# Shaping a nanobody against a Rhizobium DUF982 domain-containing protein

Target sequence: MSALAWEAPVSVIVSSGKQKAVKGPAEAVGCLEREWPIADGVFLREAKKVCSAALEHECTASEARDAFEMASLEALLARR

Starting nanobody (VHH): QVQLQESGGGLVQPGGSLRLSCAASGFTFSSYHMSWVRQAPGEGREWVSSISGTDGRTYYADSVKGRFTIARDNVKNTLYLLMDSLKSDDTAVYYCARLNNTPYPTISWGQGTQVTVSS

Modelled complex:
């Protein structure tokens, strides 16, 4: 079990429109970089940074989860 | 059934202050990220502020930093937005919002409270 896995997954809607259960910062970086539903955003940029930093042990998994959830909120608010 | 009820809006002069409240029920309030989102007439929704359910970390849009303070009272299940130094650009309906992750990622909204900043 990875020390960086979150206690419970974060469910998000990816660019295909499908729901994905993201289990930790590594999967989050993949989603943010390759299948995110918006092309840019303040929280998208921050989540990429913080999730990558967590993988380098420069911040906690909890900080990365919070940043990822903020990016998900940003993307949901951008929906028409 | 998630219930979010905002209050505390009103008419205020530029430079004035207001405190918004959001009474929450039907879920474990302390476990959720909570947010304020506003919508001015004819405009899209603008994220204002959030507070983490994990560790209480707070986040602010650049447009409100230094003027607005988000807070939560996990005993009373109430979210607050303390607004100081209000400007006409702050005129909007303010919504309390909860980010949901299950069964589907979505946002639960309150009914909104009107804030009007006018001289």
């Amino acid at each position: 079990m990875s020390a960086l896995a979150w206690e419970a997954p974060v469910s998000v809607i990816v660019s295909s429109g499908k729901q994905k259960a993201v289990k930790g910062p590594a999967e989050a970086v993949g989603c943010l970089e390759r299948e995110w539903p918006i092309a840019d955003g303040v929280f998208l940029r921050e989540a990429k940074k913080v999730c990558s930093a967590a993988l380098e042990h420069e911040c906690t998994a909890s900080e990365a989860r919070d940043a990822f959830e903020m990016a998900s909120l940003e993307a949901l608010l951008a929906r028409r | 059934q998630v219930q979010l009820q905002e209050s505390g809006g009103g008419l205020v002069q530029p430079g004035g202050s207001l405190r918004l409240s959001c009474a929450a029920s039907g879920f474990t309030f302390s476990s959720y990220h909570m947010s304020w989102v506003r919508q001015a007439p004819g405009e899209g929704r603008e994220w204002v502020s959030s507070i983490s359910g994990t560790d209480g970390r707070t986040y602010y849009a650049d447009s409100v930093k230094g003027r607005f303070t988000i807070a939560r009272d996990n005993v009373k299940n109430t979210l607050y937005l303390l607004m100081d130094s209000l400007k006409s650009d702050d005129t909007a309906v303010y919504y309390c919002a909860r980010l949901n992750n299950t069964p589907y990622p979505t946002i639960s909204w309150g009914q909104g409270t009107q804030v009007t900043v006018s001289s």

The site has a helical face, where hydrophobic F43, M70, L73, L76 and L77 lie beside acidic E63, D66 and E69, and a strand region comprising V10 to I13 and Q19. The nanobody's framework, CDR1 and CDR2 meet the helices, while CDR3 spans both regions.

Every structure and binding effect described here is predicted by computation, and none is measured. Numbering is sequential along each chain rather than by an antibody scheme, and all mutations are in the binder.

## Round 1: H33G, S52E, R57Y

Q: Do H33G, S52E and R57Y together improve, impair or maintain binding?

A: They are predicted to impair it severely. In the starting binder, H33 hydrogen-bonds to target E69, S52 hydrogen-bonds to target D66, and R57 forms a salt bridge with target E63. The variant cannot be placed reliably. Removing these partners while adding negative charge plausibly suits the acidic patch poorly, though no single mutation can be blamed.

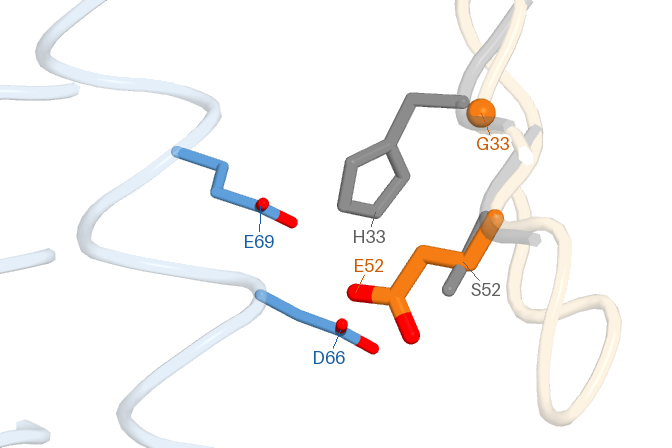
H33G and S52E near target D66 and E69, with the variant laid onto the earlier pose, old side chains gray, new ones orange and target residues blue. Throughout, dashed lines are the polar contacts of just the one model drawn; the description keeps to bonds found in a majority of the models.

## Round 2: P105D

Q: Does P105D in CDR3 weaken binding?

A: Yes, the predicted weakening is large. Proline rests against target S11, V12, I13 and Q19, whereas aspartate finds no lasting contact. Binder N101 also loses its hydrogen bond to target E69. A carboxylate is probably costly to bury against this partly nonpolar surface.

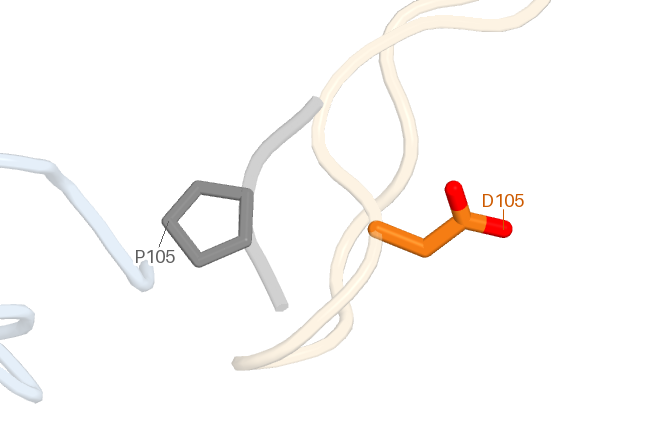
P105D, with the old binder laid onto the new pose and no target residue near enough to draw.

## Round 3: I107W

Q: What does I107W in CDR3 do to binding strength?

A: Predicted strength decreases. Isoleucine nestles among target L73, L76 and L77. Tryptophan adds a hydrogen bond to the L73 backbone but loses L76, suggesting that a broad ring fits these leucines less well.

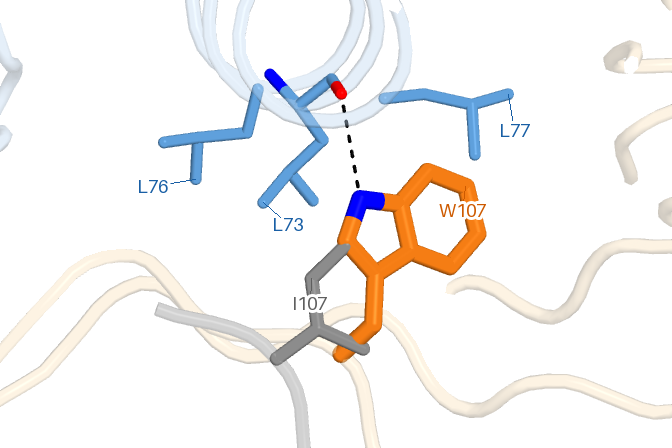
I107W with target L73, L76 and L77.

## Round 4: S35R

Q: Does the S35R variant outperform the best design so far?

A: No, it is predicted to bind less well. This CDR1 serine only grazes target L73; arginine packs against it and forms a salt bridge with target E69. However, binder H33, W47 and S50 lose packing on target E69, L77 and M70, respectively. The long side chain may crowd its neighbours.

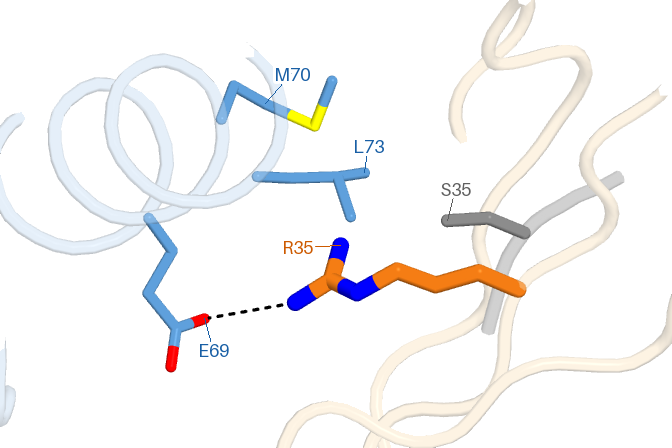
S35R with target E69, M70 and L73.

## Round 5: S50G

Q: Does S50G in CDR2 cost us anything?

A: Yes, predicted binding falls. Serine lies against target M70, which glycine hardly reaches, and binder N101 loses its hydrogen bond to target E69. Even a small side chain seems to provide useful cover for the methionine.

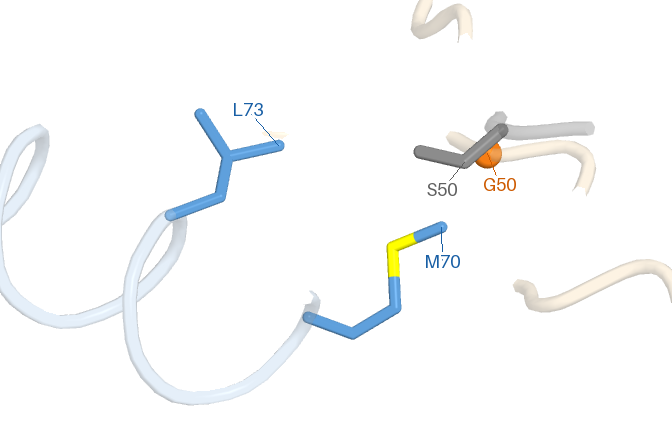
S50G with target M70 and L73.

## Round 6: S52T

Q: Should we expect S52T in CDR2 to improve, impair or maintain binding?

A: It is expected to improve binding, and we carry it forward. Serine's hydrogen bond to target D66 disappears, and threonine only brushes that residue. Instead, binder H33 gains a hydrogen bond to D66 and binder T54 packs against it. The added methyl group may help by positioning its neighbours.

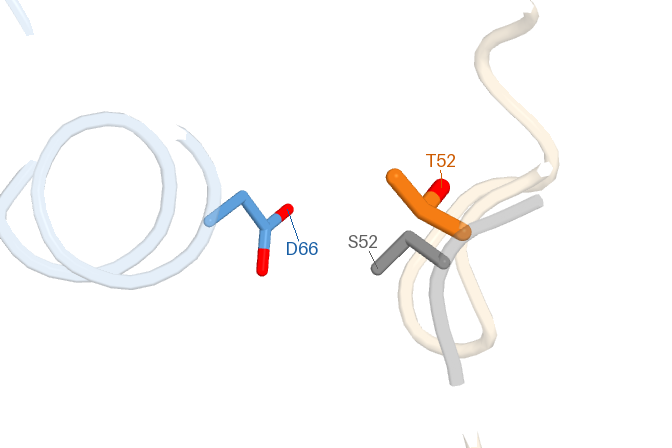
S52T with target D66.

## Round 7: T54R, R57H, P105S

Q: Do T54R, R57H and P105S weaken binding relative to the S52T design?

A: Yes, in the prediction they do. Binder R54 trades threonine's hydrogen bond for salt bridges with target D66 and E69, but approaches the target's positive R65. Binder H57 loses the bridge to target E63. Binder S105 hydrogen-bonds to target Q19 and S72 while retaining packing only on V12. We cannot separate these effects.

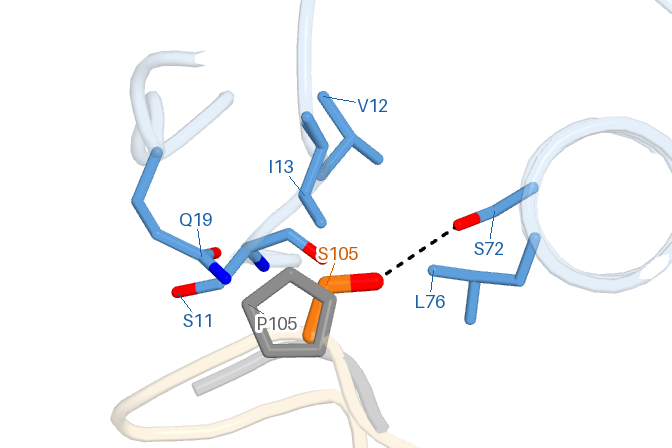
P105S with target S11, V12, I13, Q19, S72 and L76.

## Round 8: T54I

Q: How does T54I in CDR2 affect binding strength?

A: Computed strength decreases. Threonine both touches and hydrogen-bonds to target D66, while isoleucine makes no stable contact. Nearby binder residues gain packing, but none replaces the hydrogen bond, which may explain the loss.

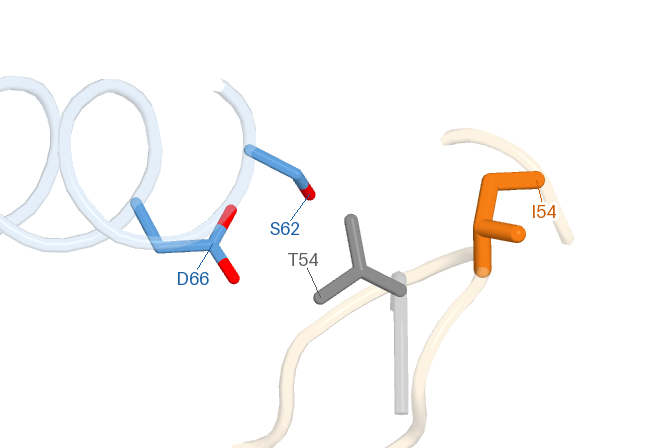
T54I with target S62 and D66.

## Round 9: S50V, R57Q, P105V

Q: Does a variant with S50V, R57Q and P105V beat the best design so far?

A: No, its modelled binding is far weaker. Binder V50 reaches target F43 as well as M70, but neutral Q57 gives up the salt bridge to target E63. Binder V105 leaves the strands for target S72 and L76. The lost charge pairing and strand contacts could both contribute.

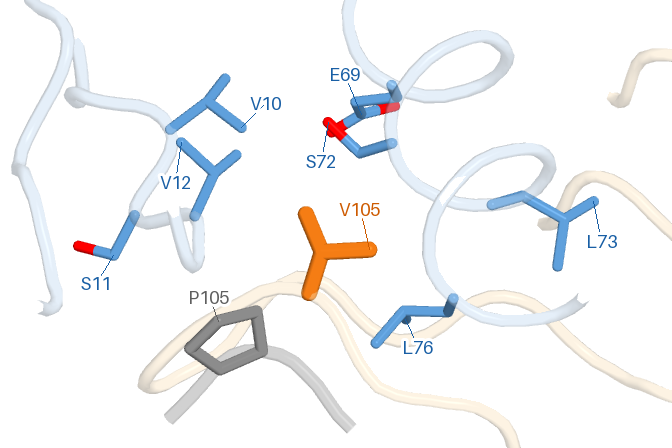
P105V with target V10, S11, V12, E69, S72, L73 and L76.

## Round 10: S50D

Q: Is there a binding cost to S50D?

A: Yes, a large one is predicted. Serine's packing on target M70 dwindles to aspartate's glancing contact with M70 and L73, and binder L99 loses its hold on L73. This hydrophobic patch probably offers nothing to compensate a buried charge.

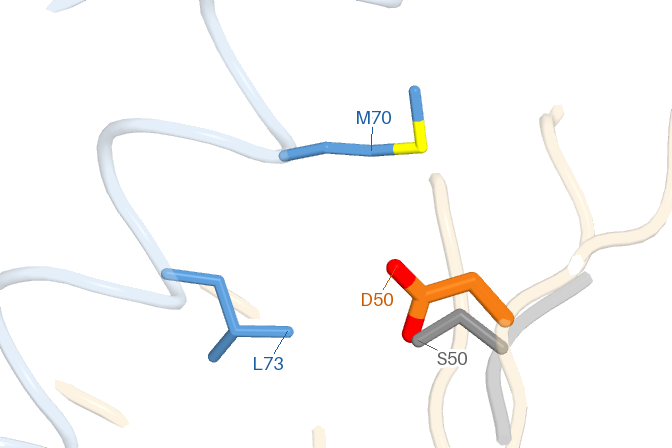
S50D with target M70 and L73.

## Round 11: P105L

Q: Will P105L improve, impair or maintain binding?

A: It is predicted to impair it greatly. Leucine contacts target V10, V12 and S72 and pairs its backbone with that of S11, but gives up proline's packing on I13 and Q19. Binder N101 loses hydrogen bonds to target S11 and E69. The larger side chain seems to displace the loop.

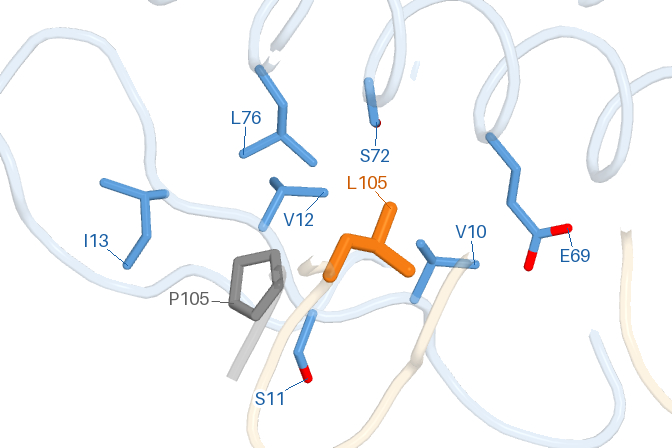
P105L with target V10 to I13, E69, S72 and L76.

## Round 12: S35D

Q: Does S35D weaken binding?

A: Yes, predicted binding drops sharply. Aspartate presses on target L73, which serine only skims, while binder L99 loses L73 and binder H33 loses its hydrogen bond to target D66. Both charges have now fared poorly here, the negative one perhaps more so because target E69 is nearby.

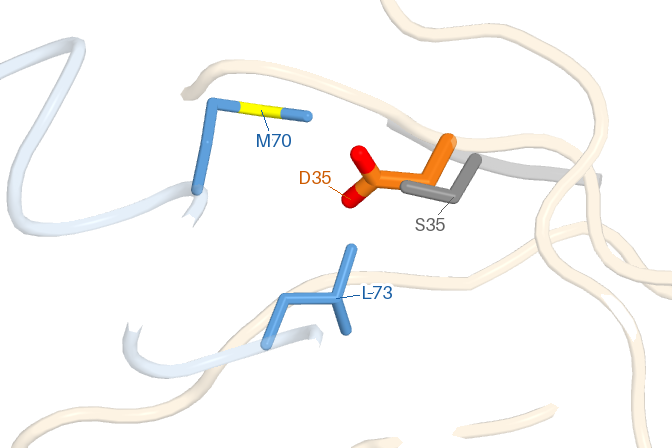
S35D with target M70 and L73.

## Round 13: P105A

Q: What is the impact of P105A on binding strength?

A: Predicted strength increases, so P105A joins S52T. Alanine gives up some of proline's strand packing but keeps target V12, adds L76 and bonds to Q19 through its backbone. Binder N101 gains packing on target V10 and backbone pairing with S11, although binder R57 loses its bridge to target E63. A small nonpolar residue, with the backbone NH that proline lacks, may let CDR3 settle against the strands.

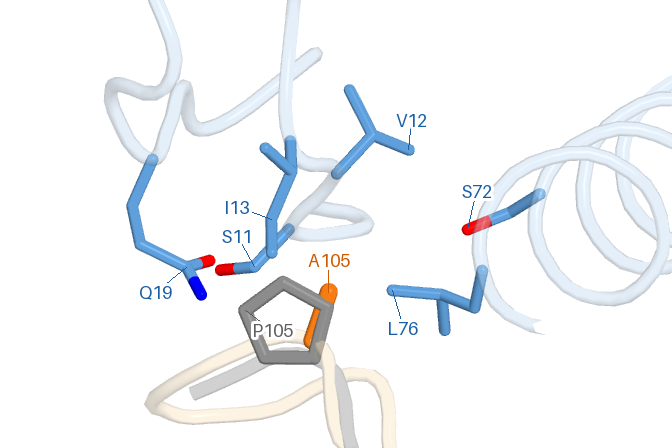
P105A with target S11, V12, I13, Q19, S72 and L76.

## Round 14: P103G

Q: Does adding P103G in CDR3 outperform the best design so far?

A: No, it underperforms in predicted binding. Glycine keeps proline's backbone hydrogen bond to target S11 and adds one to Q19, so the contacts do not explain the result. Greater loop flexibility is one possible cost.

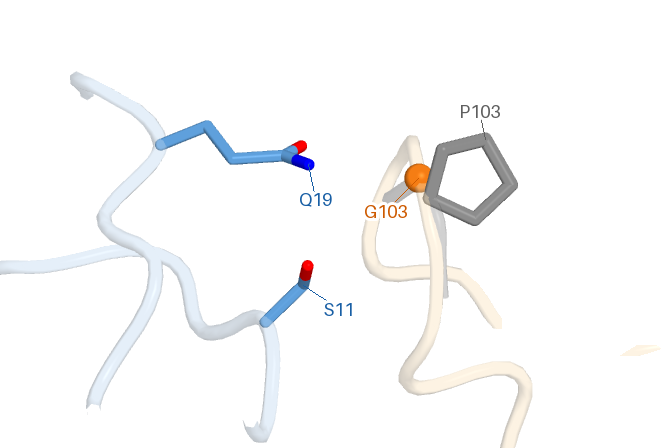
P103G with target S11 and Q19.

## Round 15: H33L

Q: Does H33L in CDR1 cost us any binding?

A: No, predicted binding holds about level, and the best design so far stays unchanged. Leucine gives up histidine's hydrogen bonds to target D66 and E69, keeps packing on E69 and adds M70. Binder T52 takes over from T54 in bonding to D66. The gains and losses appear to balance.

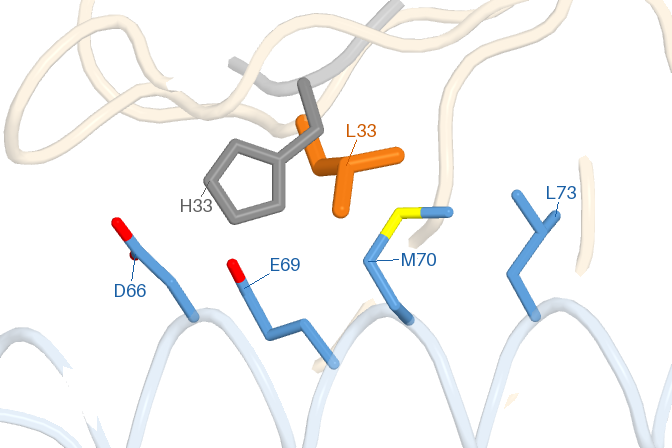
H33L with target D66, E69, M70 and L73.

## Round 16: G56N, N101T, Y104T

Q: Do G56N, N101T and Y104T improve, impair or maintain binding?

A: They are expected to impair it. Position 56 in CDR2 has no persistent target contact before or after. Binder T101 preserves the strand contacts and packs against target E69 instead of hydrogen-bonding to it. Binder T104 still touches target Q19, though it offers less surface than tyrosine. These modest changes identify no clear cause.

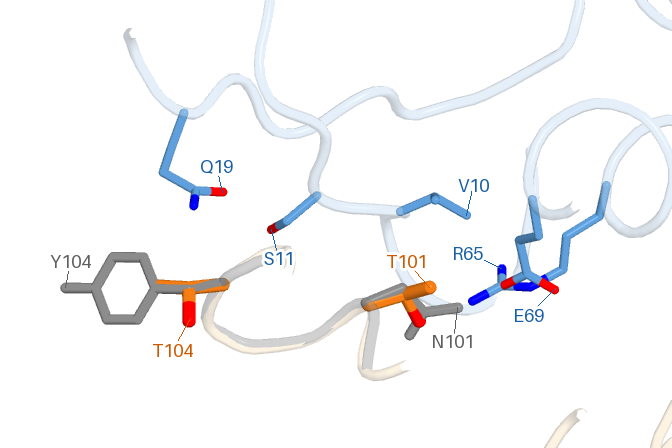
N101T and Y104T with target V10, S11, Q19, R65 and E69.

## Round 17: I107F

Q: Does I107F weaken binding?

A: Yes, the computed loss is large. Phenylalanine meets the same target leucines as isoleucine, but binder L99 loses target L73 and binder A105 loses its backbone bond to target Q19. As with tryptophan, an aromatic ring here seems to disturb the rest of CDR3.

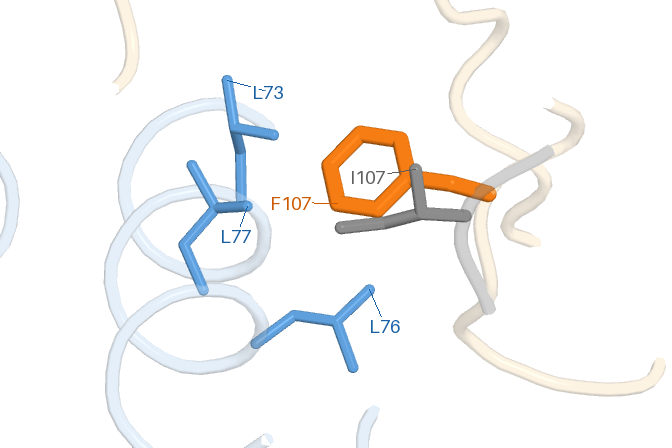
I107F with target L73, L76 and L77.

## Round 18: H33L, G56N, N101T

Q: How do H33L, G56N and N101T together affect binding strength?

A: Predicted strength increases, and we keep all three. Binder L33 packs on target E69 and M70, and binder T101 on V10 and E69, both giving up hydrogen bonds to E69. The backbone pairing with target S11 survives, binder T52 bonds to target D66 in place of H33 and T54, and binder N56 makes no lasting contact. H33L alone is neutral, and the other two otherwise appear only alongside Y104T, so the credit belongs to the combination.

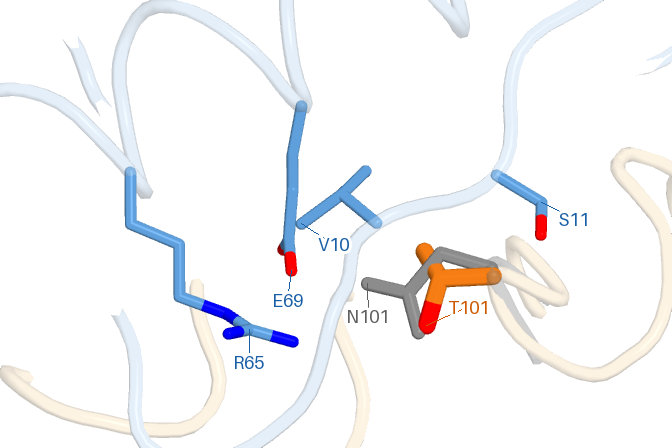
N101T with target V10, S11, R65 and E69.

## What this target wants

The best design overall carries H33L, S52T, G56N, N101T and P105A. It is predicted to bind far better than the start, with a confidently modelled interface.

Final sequence: QVQLQESGGGLVQPGGSLRLSCAASGFTFSSYLMSWVRQAPGEGREWVSSITGTDNRTYYADSVKGRFTIARDNVKNTLYLLMDSLKSDDTAVYYCARLNTTPYATISWGQGTQVTVSS

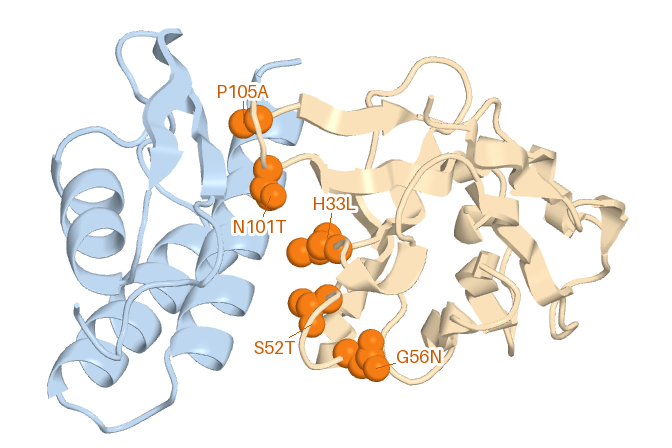
The whole final complex, with the target pale blue, the binder pale orange and side chains that differ from the start as orange spheres.

On the hydrophobic helical face, the predictions favor close, uncharged packing. Binder W47 and Y59 cover target F43 and M70, while binder V37, L99, I107 and W109 cover the leucines. Of these binder positions only 107 is varied, and it prefers isoleucine to either aromatic tried. Small, neutral serine suits binder positions 35 and 50.

At the acidic patch, the favored design offers a hydroxyl to target D66 from T52, and a positive charge to target E63 and D66 from R57, although arginine's contribution is never isolated. Binder position 54 prefers threonine to isoleucine. Target E69 can be met by packing from binder L33, L99 and T101.

Along the strands, the predictions favor backbone hydrogen bonds to target S11 and Q19, supported by proline at binder position 103 and a small alanine at 105, with Y104 resting on the target's Q19.

They argue against charge at binder position 35, glycine or aspartate at 50, glycine at 103, aspartate or leucine at 105, and aromatic rings at 107. A new salt bridge or hydrogen bond can accompany weaker predicted binding, so each mutation is best judged together with what its neighbours gain and lose.